# An antibody Fv against a DUF4440 protein

We begin with an antibody Fv modelled against a DUF4440 domain-containing protein from Bacillaceae. The structures and every effect on binding come from computation, not experiment.

The target: MRLIEEILKEYYQSWNDGFKTKDDSKIRSFMSSSFTGYWAFSDIEKPEVYDYHYDIINVLNQYDGNTIKEFNVISKIERKEGKNFLIIGTETSKITGAIHSAKCMYVWRLENDKWKLVREYIEMEN

The starting design: VH: QITLKESGPTLVKPTQTLTLTCTFSGFPAPPFMPMDSWIRQPPGKALEWLALIRYRGSKRNNPSLKSRLTVTKDTSKNQVVLTMTNMDPVDTATYYCARALFSNVFDYWGQGTLVTVSS VL: DIQMTQSPSSLSTSVGDRVTITCRASQGIDKGVAWYQQKPGKAPKLLIYESSTLYSGVASRFSGSGSGTDFTFTISSLQPEDVATYFCQQVLTDPATFGQGTKLEIK

Predicted complex (target, then binder):
């Protein structure tokens, strides 16, 4: 059984590769069909909500191909006898020469012996 | 496909107020939260940055133009609006809107609109 | 405000030649420079940011270098489609400021 840290690393690599290739297939392979995402800033009243069907290719096209995102875990909470993880961390991004960060919460769950991203909350800092 | 398009009058008389609208499209969910700038170019001259509005709504105007400029953003309409008061013939230029995601690097530009100020 | 001074103001050269354009900042800006191409009647197109990083989809014949106050933009082998005005921009501080441009023509 693979460690969740290895899955997180591969997930972020799939995004970093996607910024170059504009291909969403590896990214989608990590996502649960029950996926729900939330995007916000710290001062926004209502986060934007999206689901499994969101247009990842269009998201990839927003960013220059040299974009790099990294994730540093702050807290990892094991649930459901190791079959579910609630992860909080900081995403650091370099986008067109500027460094930005977001606080992220992820829910990963084992589905048919594969780790799937079920939920994300991404809150941009500043 | 991310696009920006400027709209507004192409002829303005001296002392009138110019209002230009930038409409942007092709941005996905999760939501588009760019820094948007207005930049102008007088015929045959250098580009001049006018104003920006950040994704959190904060604004910055070029200090050389002081209070002549107002920029507002309507995220529900995907629009950024520039208002420039007391137009003068020296303000004749092509006006661009441009997108920067998180830096002052402008990776997407509208095609520009020429605004002529004359009587 | 940080002023960007470009040299030369115009340049006429042949297809296949190496082209060099320089830009000097009025104060240190680290690597905070972008370079743009602008063809007549068209909007600028981003070529290079962070002094030397090629923007996605830009041809490899374009390059940049420099840090501090002195920056260089290079076309390794000029192509007919490269006829345009090129200008630098400092990205470190507000207001964003642009060089006056270099008009590039083919003999």
């Amino acid at each position: 059984m693979r460690l969740i840290e290895e899955i997180l690393k591969e997930y972020y690599q799939s995004w970093n590769d996607g910024f170059k290739t504009k291909d969403d297939s590896k990214i989608r392979s990590f996502m649960s069909s029950s996926f729900t995402g939330y995007w916000a800033f710290s001062d926004i009243e209502k986060p934007e909500v999206y689901d499994y069907h969101y247009d990842i290719i269009n998201v990839l096209n927003q960013y220059d191909g040299n974009t790099i995102k990294e994730f540093n875990v702050i807290s990892k909470i094991e649930r459901k006898e190791g079959k579910n993880f609630l992860i909080i961390g900081t995403e650091t991004s370099k986008i067109t020469g500027a460094i930005h960060s977001a606080k992220c919460m992820y829910v990963w769950r084992l589905e048919n012996d594969k780790w799937k991203l079920v939920r994300e909350y991404i809150e941009m800092e500043n | 496909q991310i696009t920006l398009k400027e709209s507004g009058p192409t002829l303005v008389k001296p002392t009138q107020t110019l209002t230009l609208t930038c409409t942007f499209s092709g941005f996905p969910a999760p939501p588009f939260m760019p820094m948007d700038s207005w930049i102008r170019q007088p015929p045959g001259k250098a580009l001049e940055w006018l104003a920006l509005i950040r994704y959190r709504g904060s604004k910055r105007n070029n200090p050389s133009l002081k209070s002549r400029l107002t920029v507002t953003k309507d995220t529900s309409k995907n629009q950024v609006v520039l208002t420039m008061t007391n137009m003068d013939p020296v303000d004749t230029a092509t006006y661009y809107c441009a997108r920067a995601l998180f830096s002052n690097v402008f990776d997407y530009w509208g095609q520009g609109t020429l605004v002529t100020v004359s009587s | 405000d940080i002023q960007m001074t470009q040299s030369p103001s115009s340049l006429s050269t042949s297809v296949g030649d190496r082209v060099t354009i320089t830009c000097r900042a009025s104060q240190g800006i680290d690597k905070g420079v972008a370079w743009y191409q602008q063809k007549p009647g068209k909007a600028p197109k981003l070529l290079i940011y962070e002094s030397s990083t090629l923007y996605s989809g830009v041809a490899s014949r374009f390059s940049g270098s420099g840090s501090g106050t002195d920056f260089t933009f290079t076309i390794s082998s000029l192509q007919p489609e490269d006829v345009a005005t090129y200008f630098c921009q400092q990205v470190l501080t507000d207001p964003a400021t642009f060089g006056q441009g270099t008009k590039l023509e083919i003999k």

Numbering is sequential along each chain. Heavy-chain CDR-H1 and CDR-H2 lie over target strand residues W39, F41 and Y50, with CDR-H1 also reaching the helix around Q62. CDR-H3 and light-chain CDR-L2 meet the target loops carrying D64 and T96.

## CDR-L2 and CDR-H3 at the target loops

Our first mutant, light-chain Y55F, takes the hydroxyl off a ring resting against target D64. Predicted affinity is about the same. Phenylalanine keeps that contact, so the hydroxyl seems dispensable. We carry forward only improvements, so tyrosine stays.

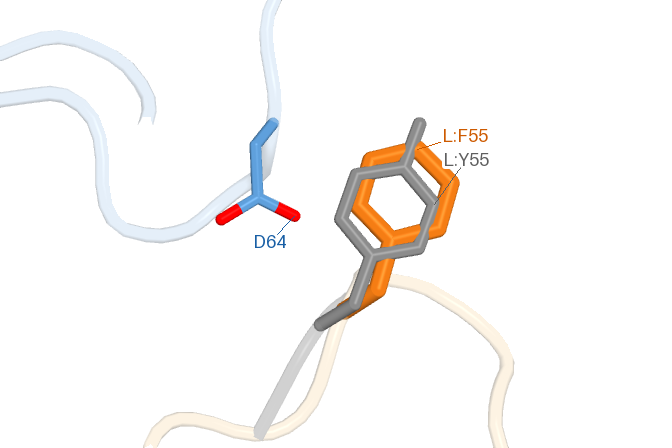
Light-chain Y55F beside target D64, with the old side chain gray, the new one orange and target residues blue. These views use one predicted model apiece and draw its polar contacts as dashes; some don't hold up in repeat predictions, and the text doesn't count them.

Next come heavy-chain D107K and light-chain E50D and S56G. The original residues respectively graze target Q62, form a salt bridge with K94, and hydrogen-bond through the backbone to D64. This mutant underperforms badly in silico. It cannot be placed reliably on the target, and we cannot blame any single substitution.

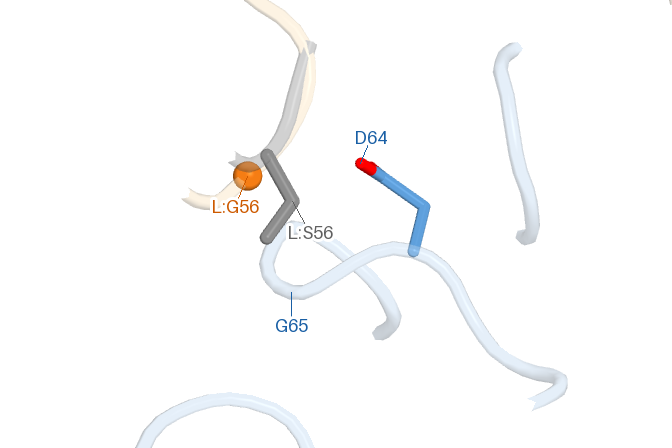
Light-chain S56G near target D64 and G65.

Heavy-chain F102Y adds a hydroxyl to a ring nestled among target I95, H100 and M124. The substitution is predicted to be harmless. Tyrosine loses M124 and a backbone hydrogen bond to H100, but still lies against I95 and H100, which may suffice.

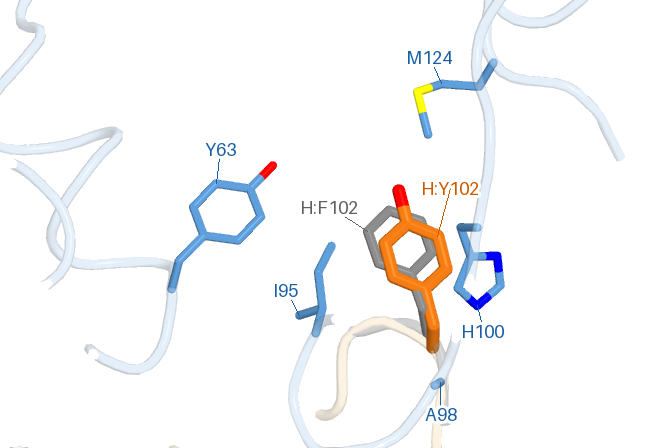
Heavy-chain F102Y among target I95, H100 and M124.

Now consider heavy-chain D107M, replacing the aspartate that grazes target Q62. Predicted affinity is higher, making this the best design so far. Methionine reaches target Y63, D64 and T96, while CDR-H3 gives up some hydrogen bonds and gains another. Plausibly, a flexible nonpolar chain fills this space better and removes a negative charge near target D64.

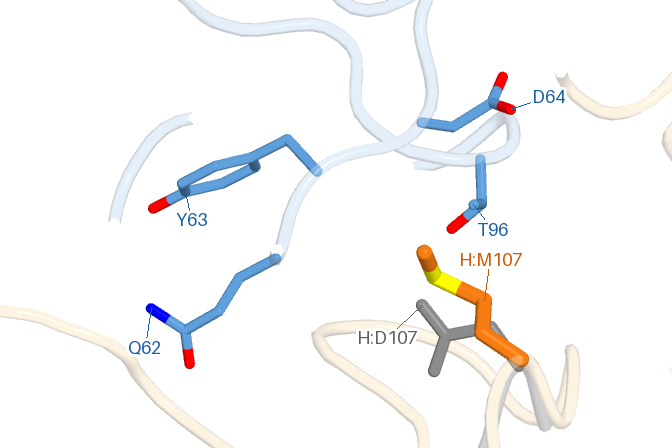
Heavy-chain D107M with target Q62, Y63, D64 and T96.

## CDR-H2 and the wider rim

With that methionine in place, we try heavy-chain R56N. The arginine leans on target F41 and forms a salt bridge with D43. Predicted affinity hardly moves. Asparagine keeps F41 and loses the bridge, while heavy-chain Y55 gains a hydrogen bond to target N126. The bridge may be worth little.

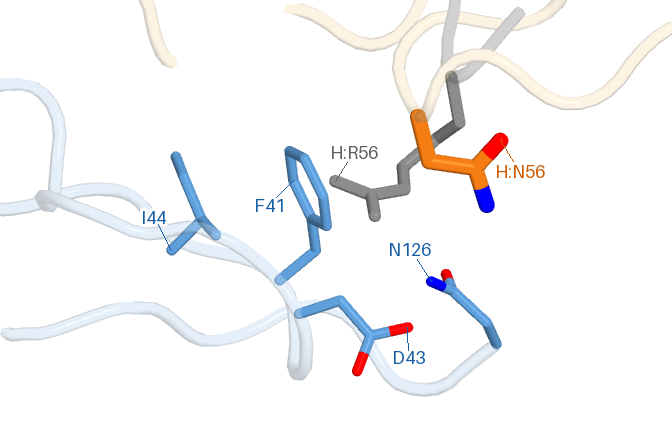
Heavy-chain R56N near target F41, D43 and N126.

Heavy-chain R56H alters the same site, together with heavy-chain F102M, where the ring touches target I95 and H100, and light-chain S56R, where serine hydrogen-bonds to target D64 and G65. In silico, this ties with the best design so far. Histidine retains target F41, methionine retains H100, and arginine bonds to the backbone of N61 and Y63 but approaches positively charged K22. Gains and losses may cancel.

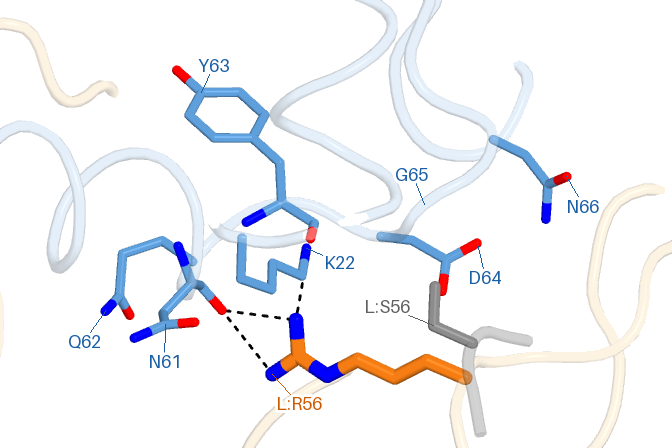
Light-chain S56R with target K22, N61, Y63 and D64.

Light-chain Y55H changes the ring lying against target D64. The computed effect is neutral. Histidine keeps the contact and adds a hydrogen bond to D64, which perhaps only replaces one made with water.

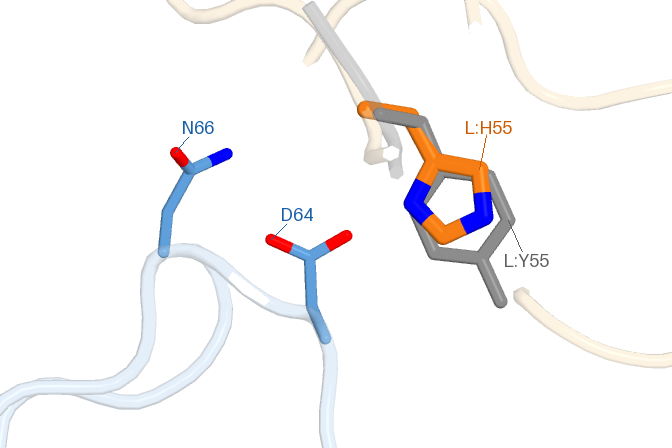
Light-chain Y55H beside target D64 and N66.

Heavy-chain G57D replaces a glycine that has no consistent contact with the target. It is predicted to be harmless. Aspartate finds no steady partner either, which probably explains why.

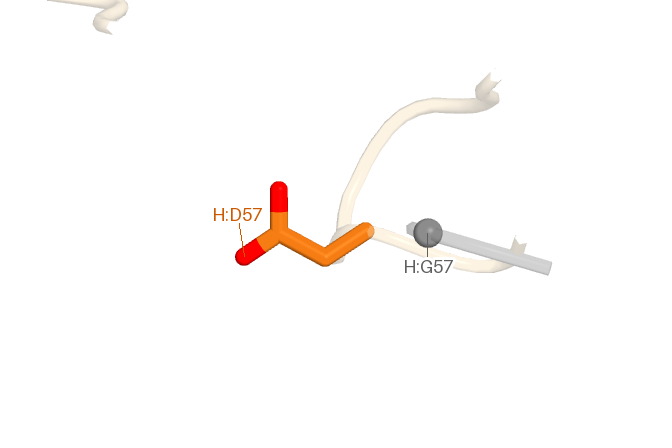
Heavy-chain G57D, with no target residue close enough to draw.

## CDR-H1 at the helix and strands

Here we combine heavy-chain P28S and P30L with light-chain A96I. The first proline touches target N58, V59 and Q62, the second touches Y50, and the alanine has no lasting target contact. The mutant outperforms the best design so far in silico, and we keep all three substitutions.

Serine holds target N58 and V59 and makes a backbone hydrogen bond to Q62, while leucine spans E48 and Y50. Isoleucine remains off the interface. Removing prolines may let the loop settle more closely, but we cannot apportion the credit.

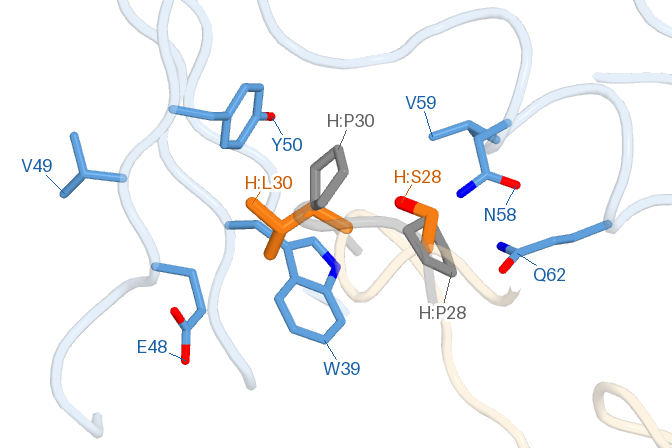
Heavy-chain P28S and P30L with target E48, Y50, N58, V59 and Q62.

## Around target D64 and T96

The next mutant joins heavy-chain S103L and M107Q with light-chain E50S. Beforehand, the serine hydrogen-bonds to target T96, the methionine contacts Y63, D64 and T96, and the glutamate pairs with K94 and touches G97. Predicted affinity is far lower. No trustworthy binding arrangement emerges, so lost polar anchors are only a possible explanation.

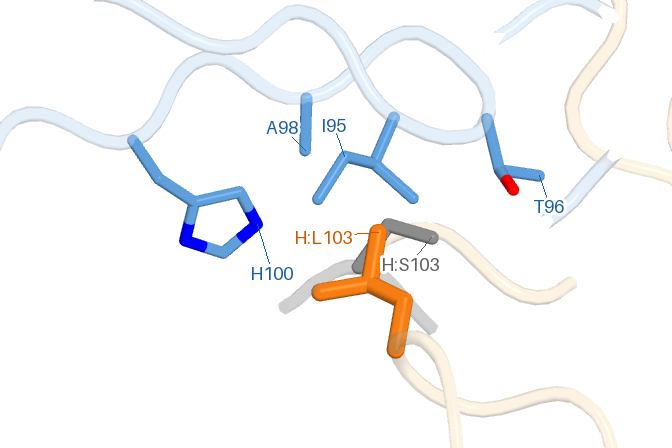
Heavy-chain S103L near target I95, T96 and H100.

Light-chain Y55K swaps the ring against target D64 for a flexible, positive side chain. It is predicted to be helpful and joins the best design so far. Lysine only brushes target D64 and N66, while heavy-chain F102 gains contact with target Y63. We see no salt bridge, but longer-range attraction to D64 could explain why lysine helps where phenylalanine and mostly neutral histidine do not.

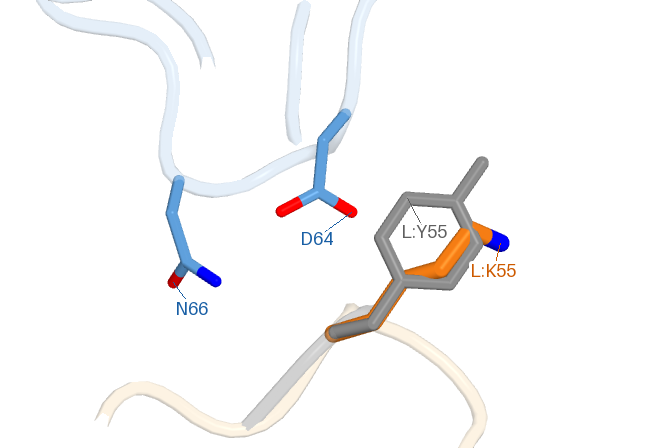
Light-chain Y55K beside target D64 and N66.

Now take heavy-chain F32V and R56Y with light-chain Y49E. The phenylalanine touches target Q62, the arginine engages F41 and D43, and the tyrosine hydrogen-bonds to D64 and N66 while resting against T96. The combination is predicted to be very harmful, leaving no dependable model of the complex. Placing glutamate beside target D64 is a reasonable suspect, though untested alone.

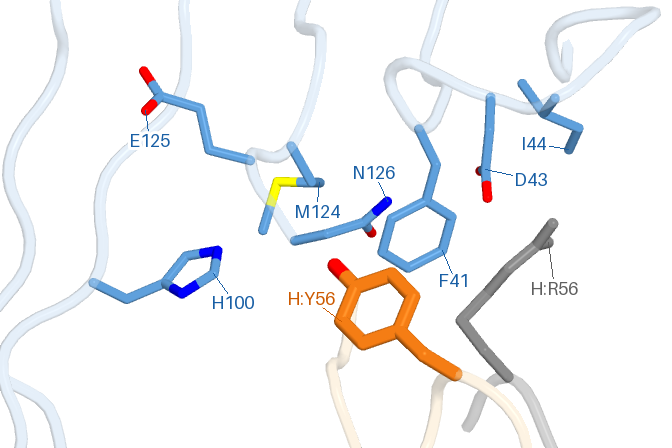
Heavy-chain R56Y, laid onto the earlier design's pose, near target F41 and D43.

## Heavy-chain packing across the site

We revisit heavy-chain F102Y, with the ring now touching target Y63, I95, H100 and M124. Predicted affinity is again essentially unchanged. All those contacts persist, suggesting that the hydroxyl fits but adds nothing.

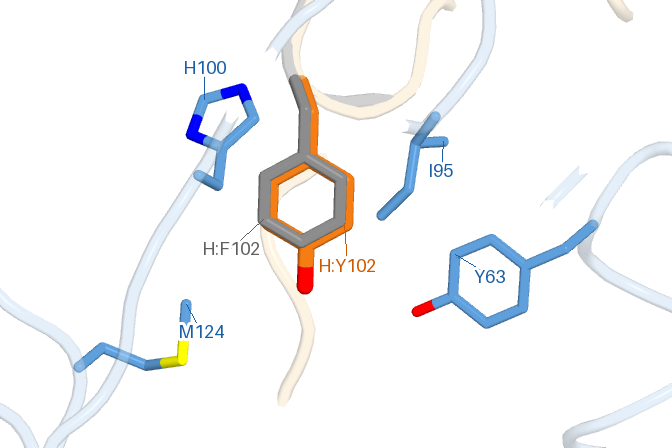
Heavy-chain F102Y among target Y63, I95, H100 and M124.

Heavy-chain M33L replaces a methionine lying against target F41 and M124. It performs about equally in silico. Leucine keeps both and adds target W39, so either nonpolar chain apparently serves.

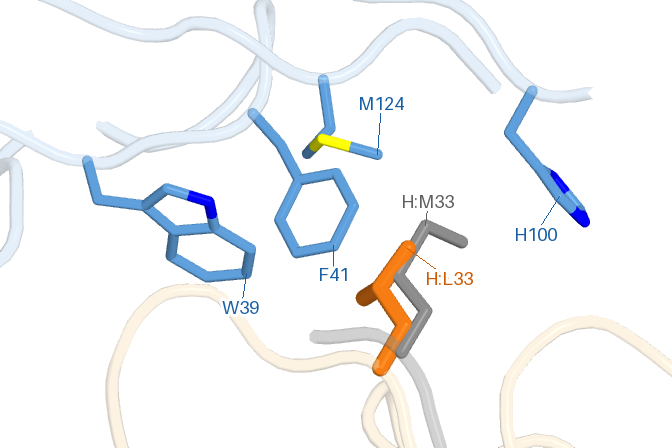
Heavy-chain M33L with target W39, F41 and M124.

Heavy-chain L30H, M33V and R56P arrive together, replacing residues that touch target E48 and Y50, F41 and M124, and F41 and D43, respectively. Predicted affinity holds steady. Histidine meets target W39 and Y50, valine meets W39 and F41, and proline loses touch. New contacts elsewhere, including heavy-chain Y55 against target D43, may compensate.

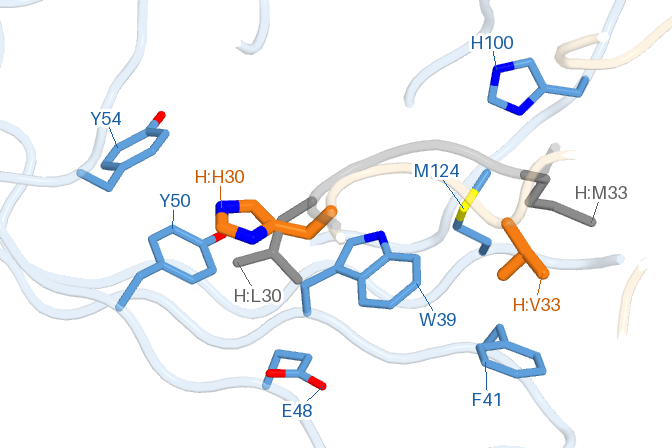
Heavy-chain L30H and M33V near target W39, F41, E48 and Y50.

Heavy-chain F32S removes a ring that rests on target Q62. This is predicted to be harmless. Serine only skims target Q62 and Y63, but heavy-chain L101 now contacts that glutamine, perhaps covering the loss.

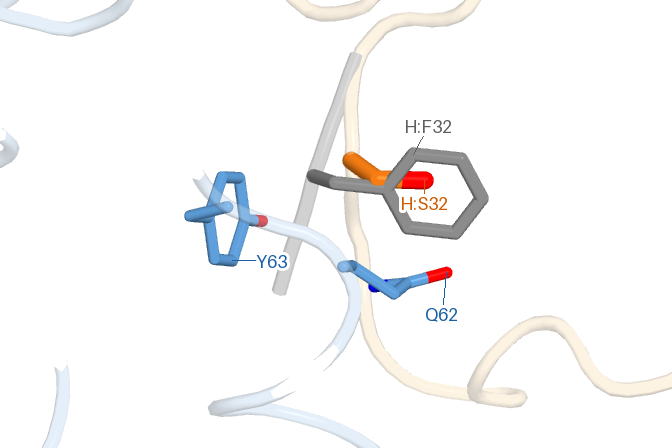
Heavy-chain F32S beside target Q62 and Y63.

Heavy-chain V105Y puts a large ring where valine sits against target T96. Predicted affinity is lower. Tyrosine scarcely reaches T96, heavy-chain F102 loses target Y63 and M124, and light-chain T53 loses target N66. The extra bulk probably disturbs the surrounding fit.

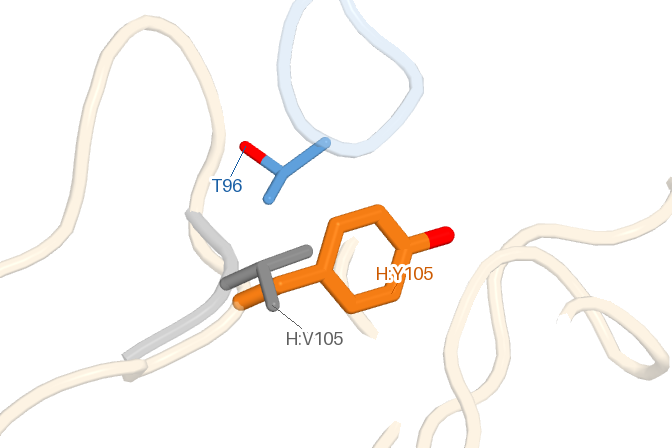
Heavy-chain V105Y beside target T96.

## The interface as a whole

The best design overall carries heavy-chain P28S, P30L and D107M with light-chain Y55K and A96I. Its predicted affinity is far higher than the starting design's, and its interface is modelled with confidence.

Its sequence: VH: QITLKESGPTLVKPTQTLTLTCTFSGFSALPFMPMDSWIRQPPGKALEWLALIRYRGSKRNNPSLKSRLTVTKDTSKNQVVLTMTNMDPVDTATYYCARALFSNVFMYWGQGTLVTVSS VL: DIQMTQSPSSLSTSVGDRVTITCRASQGIDKGVAWYQQKPGKAPKLLIYESSTLKSGVASRFSGSGSGTDFTFTISSLQPEDVATYFCQQVLTDPITFGQGTKLEIK

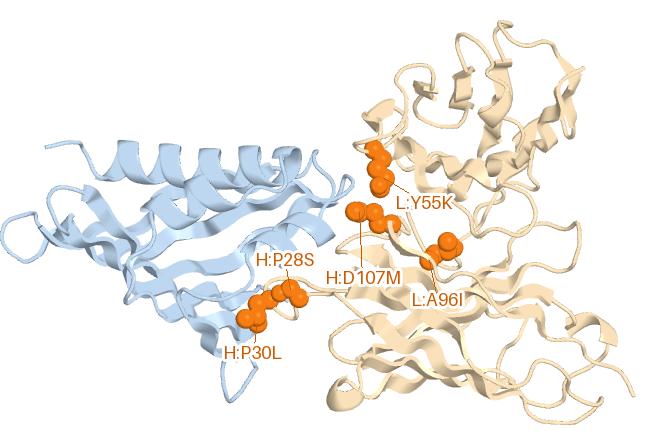
The final complex, with the target pale blue, the binder pale orange and side chains that differ from the start as orange spheres.

So what does this target want? Around target D64, the predictions favor nonpolar methionine over aspartate at heavy-chain 107, and a positive side chain at light-chain 55. Along the target's helix and strands, they favor small, polar serine at heavy-chain 28 and leucine at 30 over prolines, tested only together with light-chain I96.

The favored design also retains an aromatic ring at heavy-chain 102 against target H100, and compact heavy-chain V105 against target T96. Its polar contacts include heavy-chain S103 with target T96, light-chain Y49 with target D64 and N66, light-chain E50 with target K94, and light-chain S56 with target D64 and G65.

Heavy-chain 32, 33, 56 and 57 appear more forgiving. The predictions argue against a bulky ring at heavy-chain 105 and, less specifically, against combined substitutions that strip polar contacts around target D64, K94 and T96.